# Nanobody variants against the Arabidopsis F-box protein At1g11810

The starting design is a nanobody (VHH) that lays its CDR3 across β-strands of the Arabidopsis thaliana F-box protein At1g11810, while CDR2 and nearby framework residues rest on surface loops. All structures and outcomes described here come from computation, not from measurement.

Target sequence: MTTTMSTLPVVLVDEILARVPITSLRSLRSTCKKWEASSKTNLVGGKATARKSSHVGFILIGDKICSMKLDLNGGDDFVDTSVNQVSAFDGFAISQLFHCDGLLFCISNNHYSNYTLMVCNMYLGETRLIQNRSLFESYQNFCSYAFGYDSSKNRNHKILRNNSVSGGYEIYSLKSDSWKDLNVDLEKSIHLWRLGSVSLKGNAYFRVIKVIEEGVWEYNLLCFDFTRESFGKLLSLPFESLGDEGEGIMVISCVRDDHLAVLYQRDTLGIWISTEIEPNKVSWREFLQVDLATLDGFPDVFIAGRFIVDEEKQVVVVFGQETELDLNHGNAFIFGRDGYFTSFTVGDAPPEDFTSYVPSLVSLQIDKTGKRKARDD

Starting nanobody: ELQLVESGGGLVQAGGSLTVSCAASGFTFSSQAMGWSRQAPGKERELVANITSGGSTYYRDTVKGRFTISRDNAKNTLYLQMNSLKPEDTAMYYCAKSYEFHGQVITPFDYWGQGTQVTVSG

The two are predicted to dock like this:
Amino acid sequence: MTTTMSTLPVVLVDEILARVPITSLRSLRSTCKKWEASSKTNLVGGKATARKSSHVGFILIGDKICSMKLDLNGGDDFVDTSVNQVSAFDGFAISQLFHCDGLLFCISNNHYSNYTLMVCNMYLGETRLIQNRSLFESYQNFCSYAFGYDSSKNRNHKILRNNSVSGGYEIYSLKSDSWKDLNVDLEKSIHLWRLGSVSLKGNAYFRVIKVIEEGVWEYNLLCFDFTRESFGKLLSLPFESLGDEGEGIMVISCVRDDHLAVLYQRDTLGIWISTEIEPNKVSWREFLQVDLATLDGFPDVFIAGRFIVDEEKQVVVVFGQETELDLNHGNAFIFGRDGYFTSFTVGDAPPEDFTSYVPSLVSLQIDKTGKRKARDD
Amino acid sequence: ELQLVESGGGLVQAGGSLTVSCAASGFTFSSQAMGWSRQAPGKERELVANITSGGSTYYRDTVKGRFTISRDNAKNTLYLQMNSLKPEDTAMYYCAKSYEFHGQVITPFDYWGQGTQVTVSG
Repeated sequence: MTTTMSTLPVVLVDEILARVPITSLRSLRSTCKKWEASSKTNLVGGKATARKSSHVGFILIGDKICSMKLDLNGGDDFVDTSVNQVSAFDGFAISQLFHCDGLLFCISNNHYSNYTLMVCNMYLGETRLIQNRSLFESYQNFCSYAFGYDSSKNRNHKILRNNSVSGGYEIYSLKSDSWKDLNVDLEKSIHLWRLGSVSLKGNAYFRVIKVIEEGVWEYNLLCFDFTRESFGKLLSLPFESLGDEGEGIMVISCVRDDHLAVLYQRDTLGIWISTEIEPNKVSWREFLQVDLATLDGFPDVFIAGRFIVDEEKQVVVVFGQETELDLNHGNAFIFGRDGYFTSFTVGDAPPEDFTSYVPSLVSLQIDKTGKRKARDD
Repeated sequence: ELQLVESGGGLVQAGGSLTVSCAASGFTFSSQAMGWSRQAPGKERELVANITSGGSTYYRDTVKGRFTISRDNAKNTLYLQMNSLKPEDTAMYYCAKSYEFHGQVITPFDYWGQGTQVTVSG
């Protein structure tokens, strides 16, 4: 119960740690710092030279976790990408990936009835397997998950799980290494979207469906507050979705570490960024609107997935797929103002669950007192 | 108005076969993901199989290769063909529905009928 590595008999602890070299994590950390320094040397008072924007993180391509560096240049070669499979996860088929506070929460589905839940600190090379409750192993494939932390001094990291068969909620605490049942008071008409929750400032945001009547529903947004361990109020969206059932695509992502962005796709692709975002209130501003019908060479069918907002370049990078069941390859598209768009190939399978990464010194090891070890930044 | 009515259960010998069916009404069957769950006495309900509107299927590992889920959208009927039945397959079998979006199951399977009992002896 307080052992993090002893529950990995099929995955040796030393071999996992050896597969996440410190120099690789240090190099990634150093690259992010250099990029921030370069941003500060930007020319003031004009657009004499565009600066690079760099996005570094992890992305699922197929069932593999890959590291990704995406440079948005200010010239003819606008995008440079580097995608490398992370060997530390070899032997796992990852179905979902969440990032919070420099930690990755991963769900491996090697068998439908044999799930592995793990939290990883890629900077420290630490992994904790999370023990499943025996009564739920048969339904894990259809759970909704979220990852966050509370406002305690040392940030207790937590995982929310909603069992899609029983409707029950559970919360796991990294600090106590234990699950507990959670009473949740949500209207019967509100359903969490199973995939794609995001963590922002310790809390989790879900897209949800509010069912008006059978076959008629609209998107909403809902925050789970990990300090109160409860949901907030339904949060307003900057677009209308009623009447778009089966056609409108909503996706959420984070902007930096302090704002939420929402994408809504119909004939147009709209992106909004929050100006305020709290468990019980939200305000939005428009970032970009693209009329997809006017783009020569844009595919006839495109399903937007996770996206990255680049405020400096005034573009959005959208990962997605050209069919509902496209398993062959994935493209990413970059959209900008005035009809600008371009594309690039990310991998040989549709990309999912991109998350920006910031290194963390949070230890996943449990000390002899049963408390999570703390490490310096 | 939404109704899911299961039928076809019964007593069968271990190693035998049985098909259960679910008649659906009160919603647009052809656009929804459908599934079968089961509950044995003293155990929690578990999802056994599901099928999307386009025919993509999922099976619980313990039934994969033995059970086949199918749907007839013209008749608004869901089926589960169960072969090589084992005593541990004994349960009440329930029809379930979920919302589907672009070929993906997006909400919980959380509607249940009265169920149909399958008992495997031996």

Numbering is sequential along each chain, and all mutations are in the binder. In CDR3, F101 and I106 lie against target W193, Y99 meets target V211 and W217, and K97 forms a salt bridge with target E214. Binder L47, N50, Y58 and F109 gather around target F142.

1. N50A+Y59M leaves predicted binding essentially unchanged, and the start remains the baseline. In CDR2, N50 rests on target F142, which the shorter alanine only grazes. Position 59 has no lasting target contact as tyrosine or methionine. The N50 amide appears dispensable.

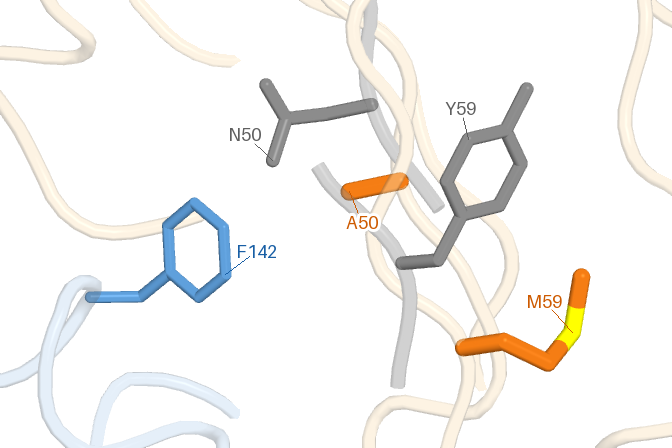
N50A+Y59M and target F142, with old side chains in gray, new ones in orange and target residues in blue. The close-ups each come from a single predicted structure, whose polar contacts are dashed; only those that persist from model to model count as bonds in the text.

2. N50G is less likely to bind, by the model, and is dropped. The baseline has N50 against target F142, but the mutant cannot be placed reliably. Since alanine is tolerated in the previous mutant, the cost may come from losing the last side-chain carbon or from glycine's backbone flexibility.

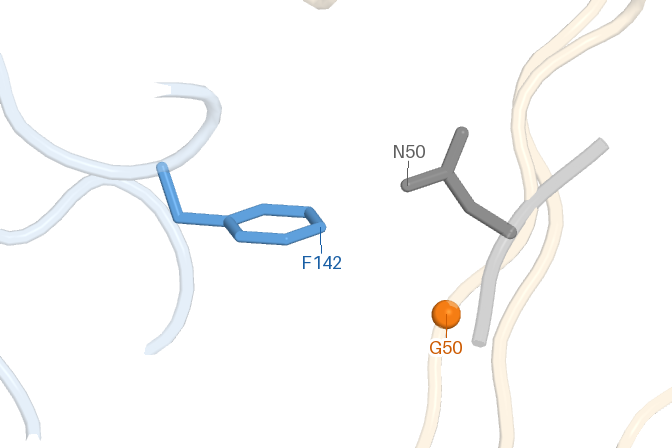
N50G, shown with target F142.

3. Y59M+I106W comes out ahead in the prediction and becomes the baseline. I106 contacts target W193 and I209 and shares a backbone hydrogen bond with R194. The tryptophan lacks that bond but extends its packing to target H191, L192, R207, V208 and Y219, and the pose shifts. M59 merely brushes target S113. Wider coverage of this largely nonpolar patch is a plausible cause, although neither mutation is tested alone.

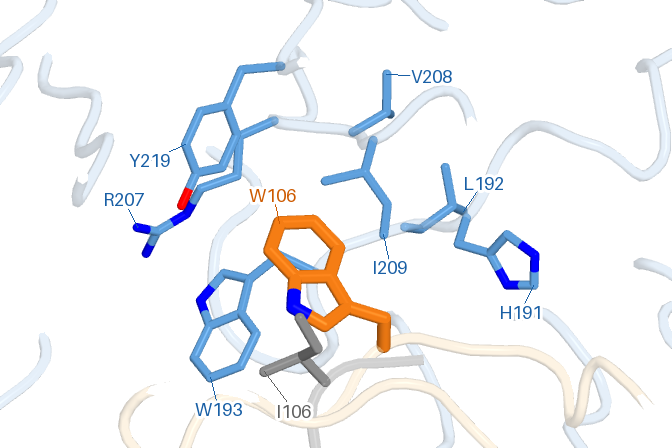
I106W among target H191, L192, W193, R207, V208, I209 and Y219.

4. N50M+T107H is strongly disfavored by the calculation and is not kept. In the baseline, N50 hydrogen-bonds to target N141 and touches F142. T107, in CDR3, hydrogen-bonds to target N162 and to the backbones of F142 and L192. The mutant has no dependable pose. Both new side chains are larger and may crowd their sites, but their effects cannot be separated.

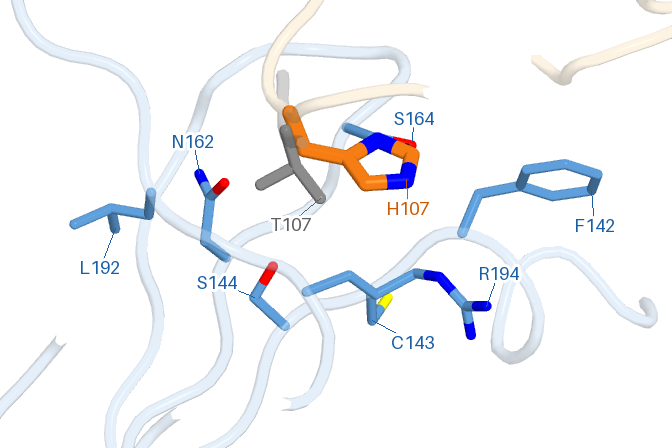
T107H with target residues including F142, N162, S164, L192 and R194.

5. T107M alone sharply reduces predicted binding, so the baseline stands. Where threonine sits in a network of hydrogen bonds, methionine yields no trustworthy arrangement of the complex. It is longer and has no hydroxyl, which suggests that the site by target N162 suits a small polar residue. That reading also fits the preceding histidine mutant.

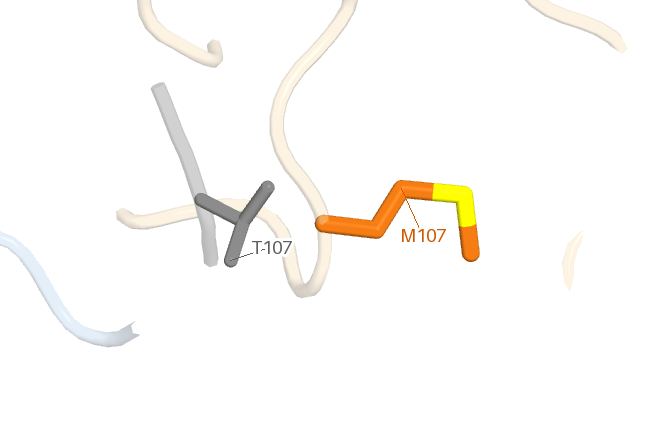
T107M, with the earlier binder superimposed on the new pose.

6. F101M+Q104D falls far behind in the prediction and is set aside. In the baseline CDR3, F101 lies against target I209, W217, Y219 and G246, and Q104 against target W193. The mutant's placement is too uncertain for contacts to explain the loss. A flexible methionine, a short charged aspartate or both could be responsible.

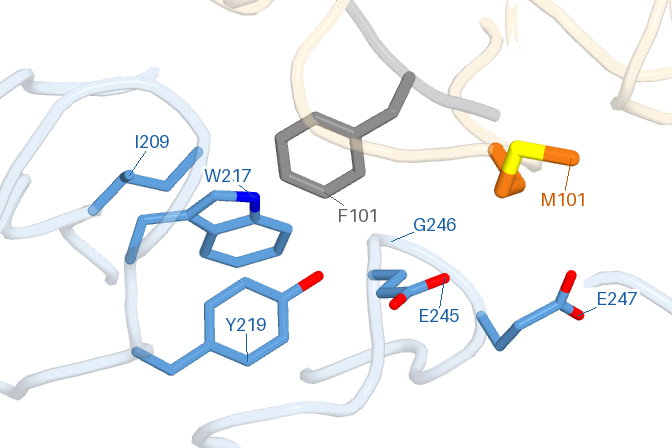
F101M with target I209, W217, Y219 and E245 to E247.

7. F101I+Q104E is expected to enhance affinity greatly and is the new baseline. Isoleucine keeps target I209 and W217 while giving up Y219 and G246, and glutamate stays on target W193. Binder Y99 gains contact with target W217 and a hydrogen bond to the G215 backbone. A compact, branched residue may fit better at 101, and glutamate preserves the reach of glutamine where aspartate does not. The gain belongs to the pair.

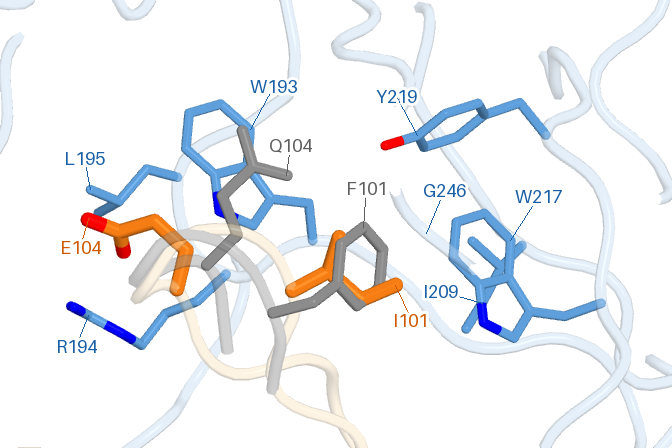
F101I+Q104E with target residues including W193, I209, W217, Y219 and G246.

8. W106Y is about level with the baseline in the prediction and is not adopted. Tyrosine retains most of the tryptophan's packing, loses target Y219 and hydrogen-bonds to target R207. Either aromatic ring seems to serve similarly here.

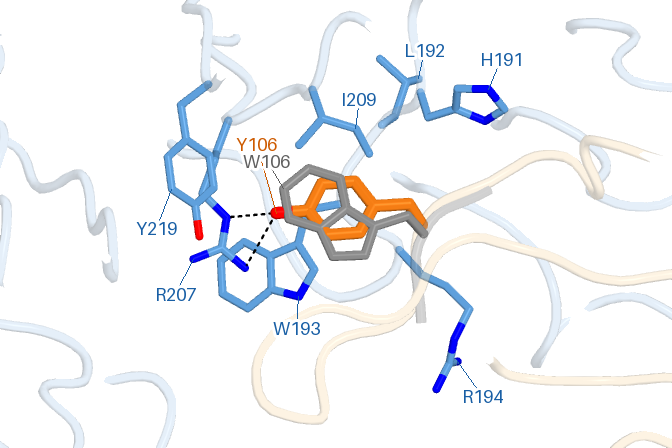
W106Y with target H191 to R194, R207, I209 and Y219.

9. With V105F, predicted binding is little changed, and valine stays. This CDR3 residue touches target F142 and pairs its backbone with that of target R194. Phenylalanine keeps the F142 contact and adds target S164, but lacks the backbone bond. The gain and loss may offset each other.

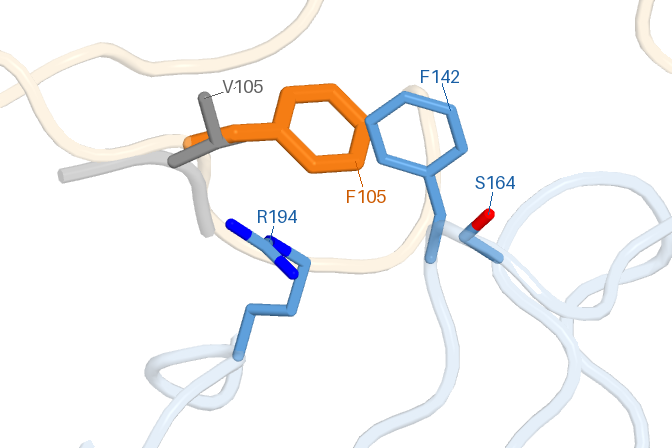
V105F with target F142, S164 and R194.

10. Y58N is neither favored nor disfavored by the calculation, leaving the baseline in place. The CDR2 tyrosine leans on target N141, and asparagine maintains that contact while adding a hydrogen bond to it. Such a bond may bring little net benefit when both amides could otherwise bond to water.

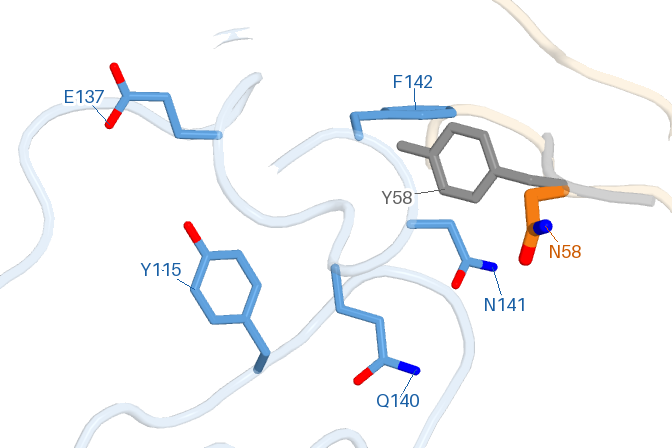
Y58N with target Y115, E137, Q140, N141 and F142.

11. W106L improves predicted binding and is carried forward. Leucine holds on to target H191, L192, W193 and I209 but no longer reaches R207, V208 or Y219. Meanwhile, binder E104 forms a salt bridge with target R207, and binder I101 and F109 gain target W193 and V165, respectively. The smaller side chain may cover the core of the patch while letting its neighbours settle more closely.

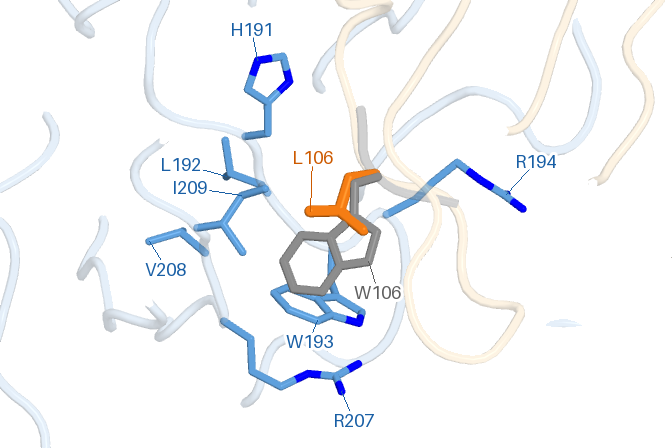
W106L with target H191 to R194 and R207 to I209.

12. H102L+F109T is expected to reduce affinity and is discarded. In CDR3, H102 hydrogen-bonds to the backbone of target G246, E247 and G248, whereas leucine offers only nonpolar contact with target W193 and I249. T109 keeps the backbone pairing with target S164 and adds a hydrogen bond there, but loses the phenylalanine's packing on target F142, S164 and V165. Either loss could account for the result.

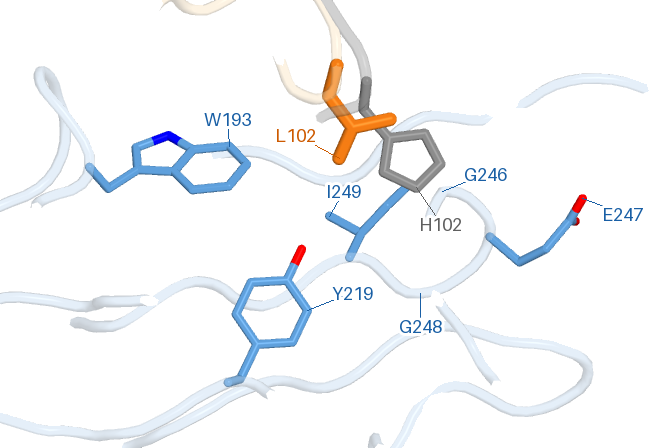
H102L with target W193, Y219 and G246 to I249.

13. K97R+L106Y is about as likely to bind as the baseline, by the model, and is not retained. Arginine preserves the CDR3 salt bridge to target E214. Tyrosine keeps the leucine's partners and adds target V208 and a hydrogen bond to target R207, while binder I101 loses target W193. Tyrosine also matches tryptophan in mutant 8, so smaller size alone may not explain how position 106 ranks, although K97R complicates the comparison.

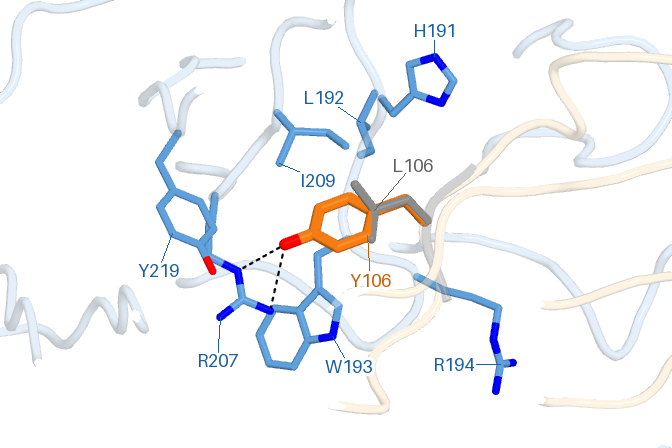
L106Y with target H191 to R194, R207, I209 and Y219.

14. For N50M+Y99L, predicted binding is greatly reduced, and the baseline holds. Y99, in CDR3, spans target H191, I209, V211 and W217 and hydrogen-bonds to E214, but leucine reaches only H191. Methionine, like N50, touches target F142, yet the pose shifts and binder L47 loses that residue. Removing the tyrosine is a plausible cause. However, N50M also appears in the strongly disfavored mutant 4 and may contribute.

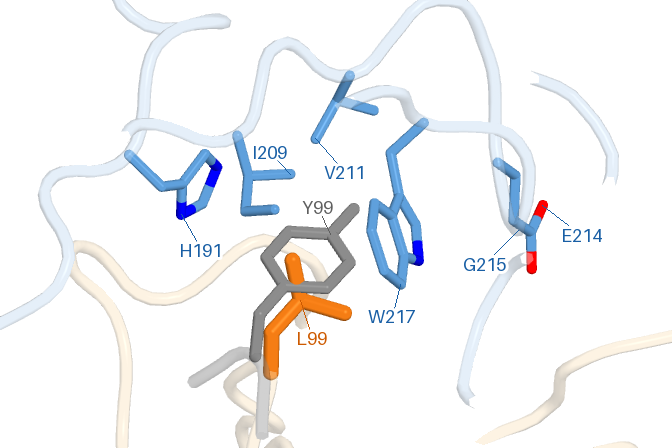
Y99L with target H191, I209, V211, E214, G215 and W217.

The highest-ranked design is mutant 11, which carries Y59M+F101I+Q104E+I106L relative to the start. It comes out far ahead of the start in the prediction, and its interface is modelled with confidence.

Final nanobody: ELQLVESGGGLVQAGGSLTVSCAASGFTFSSQAMGWSRQAPGKERELVANITSGGSTYMRDTVKGRFTISRDNAKNTLYLQMNSLKPEDTAMYYCAKSYEIHGEVLTPFDYWGQGTQVTVSG

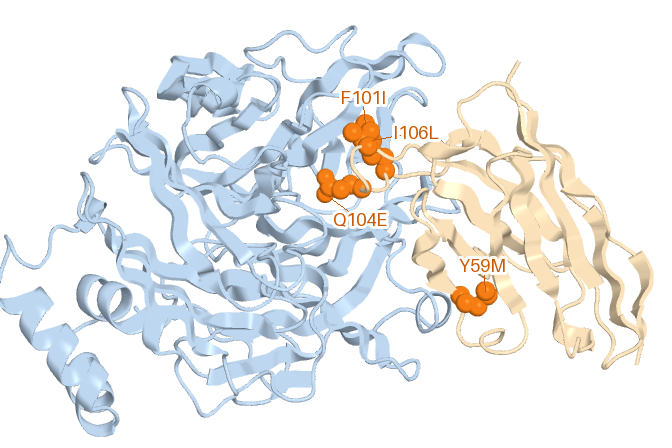
The final complex, with the target in pale blue, the binder in pale orange and side chains that differ from the start as orange spheres.

The predictions favor a binder whose CDR3 covers the nonpolar surface around target W193, I209 and W217. The preferred combination is isoleucine at 101, glutamate at 104 within reach of target R207, and leucine at 106, where tyrosine also appears tolerated. Binder Y99 extends this coverage, while binder L47 and F109 pack against target F142 and V165.

Polar contacts complete the favored interface. Binder positions 105, 107 and 109 pair their backbones with target R194, L192 and S164. The small hydroxyl side chain of binder T107 meets target N162, binder H102 bonds to the target loop from G246 to G248, and lysine or arginine at 97 pairs with target E214. Binder positions 58 and 105 accept the alternatives tried without predicted gain.

The calculations argue most directly against methionine at 107 and glycine at 50. They also disfavor N50M+T107H, F101M+Q104D, H102L+F109T and N50M+Y99L, although only as pairs. Overall, they favor side chains matched to each site in length and shape, and extra bulk or an added hydrogen bond is not enough on its own.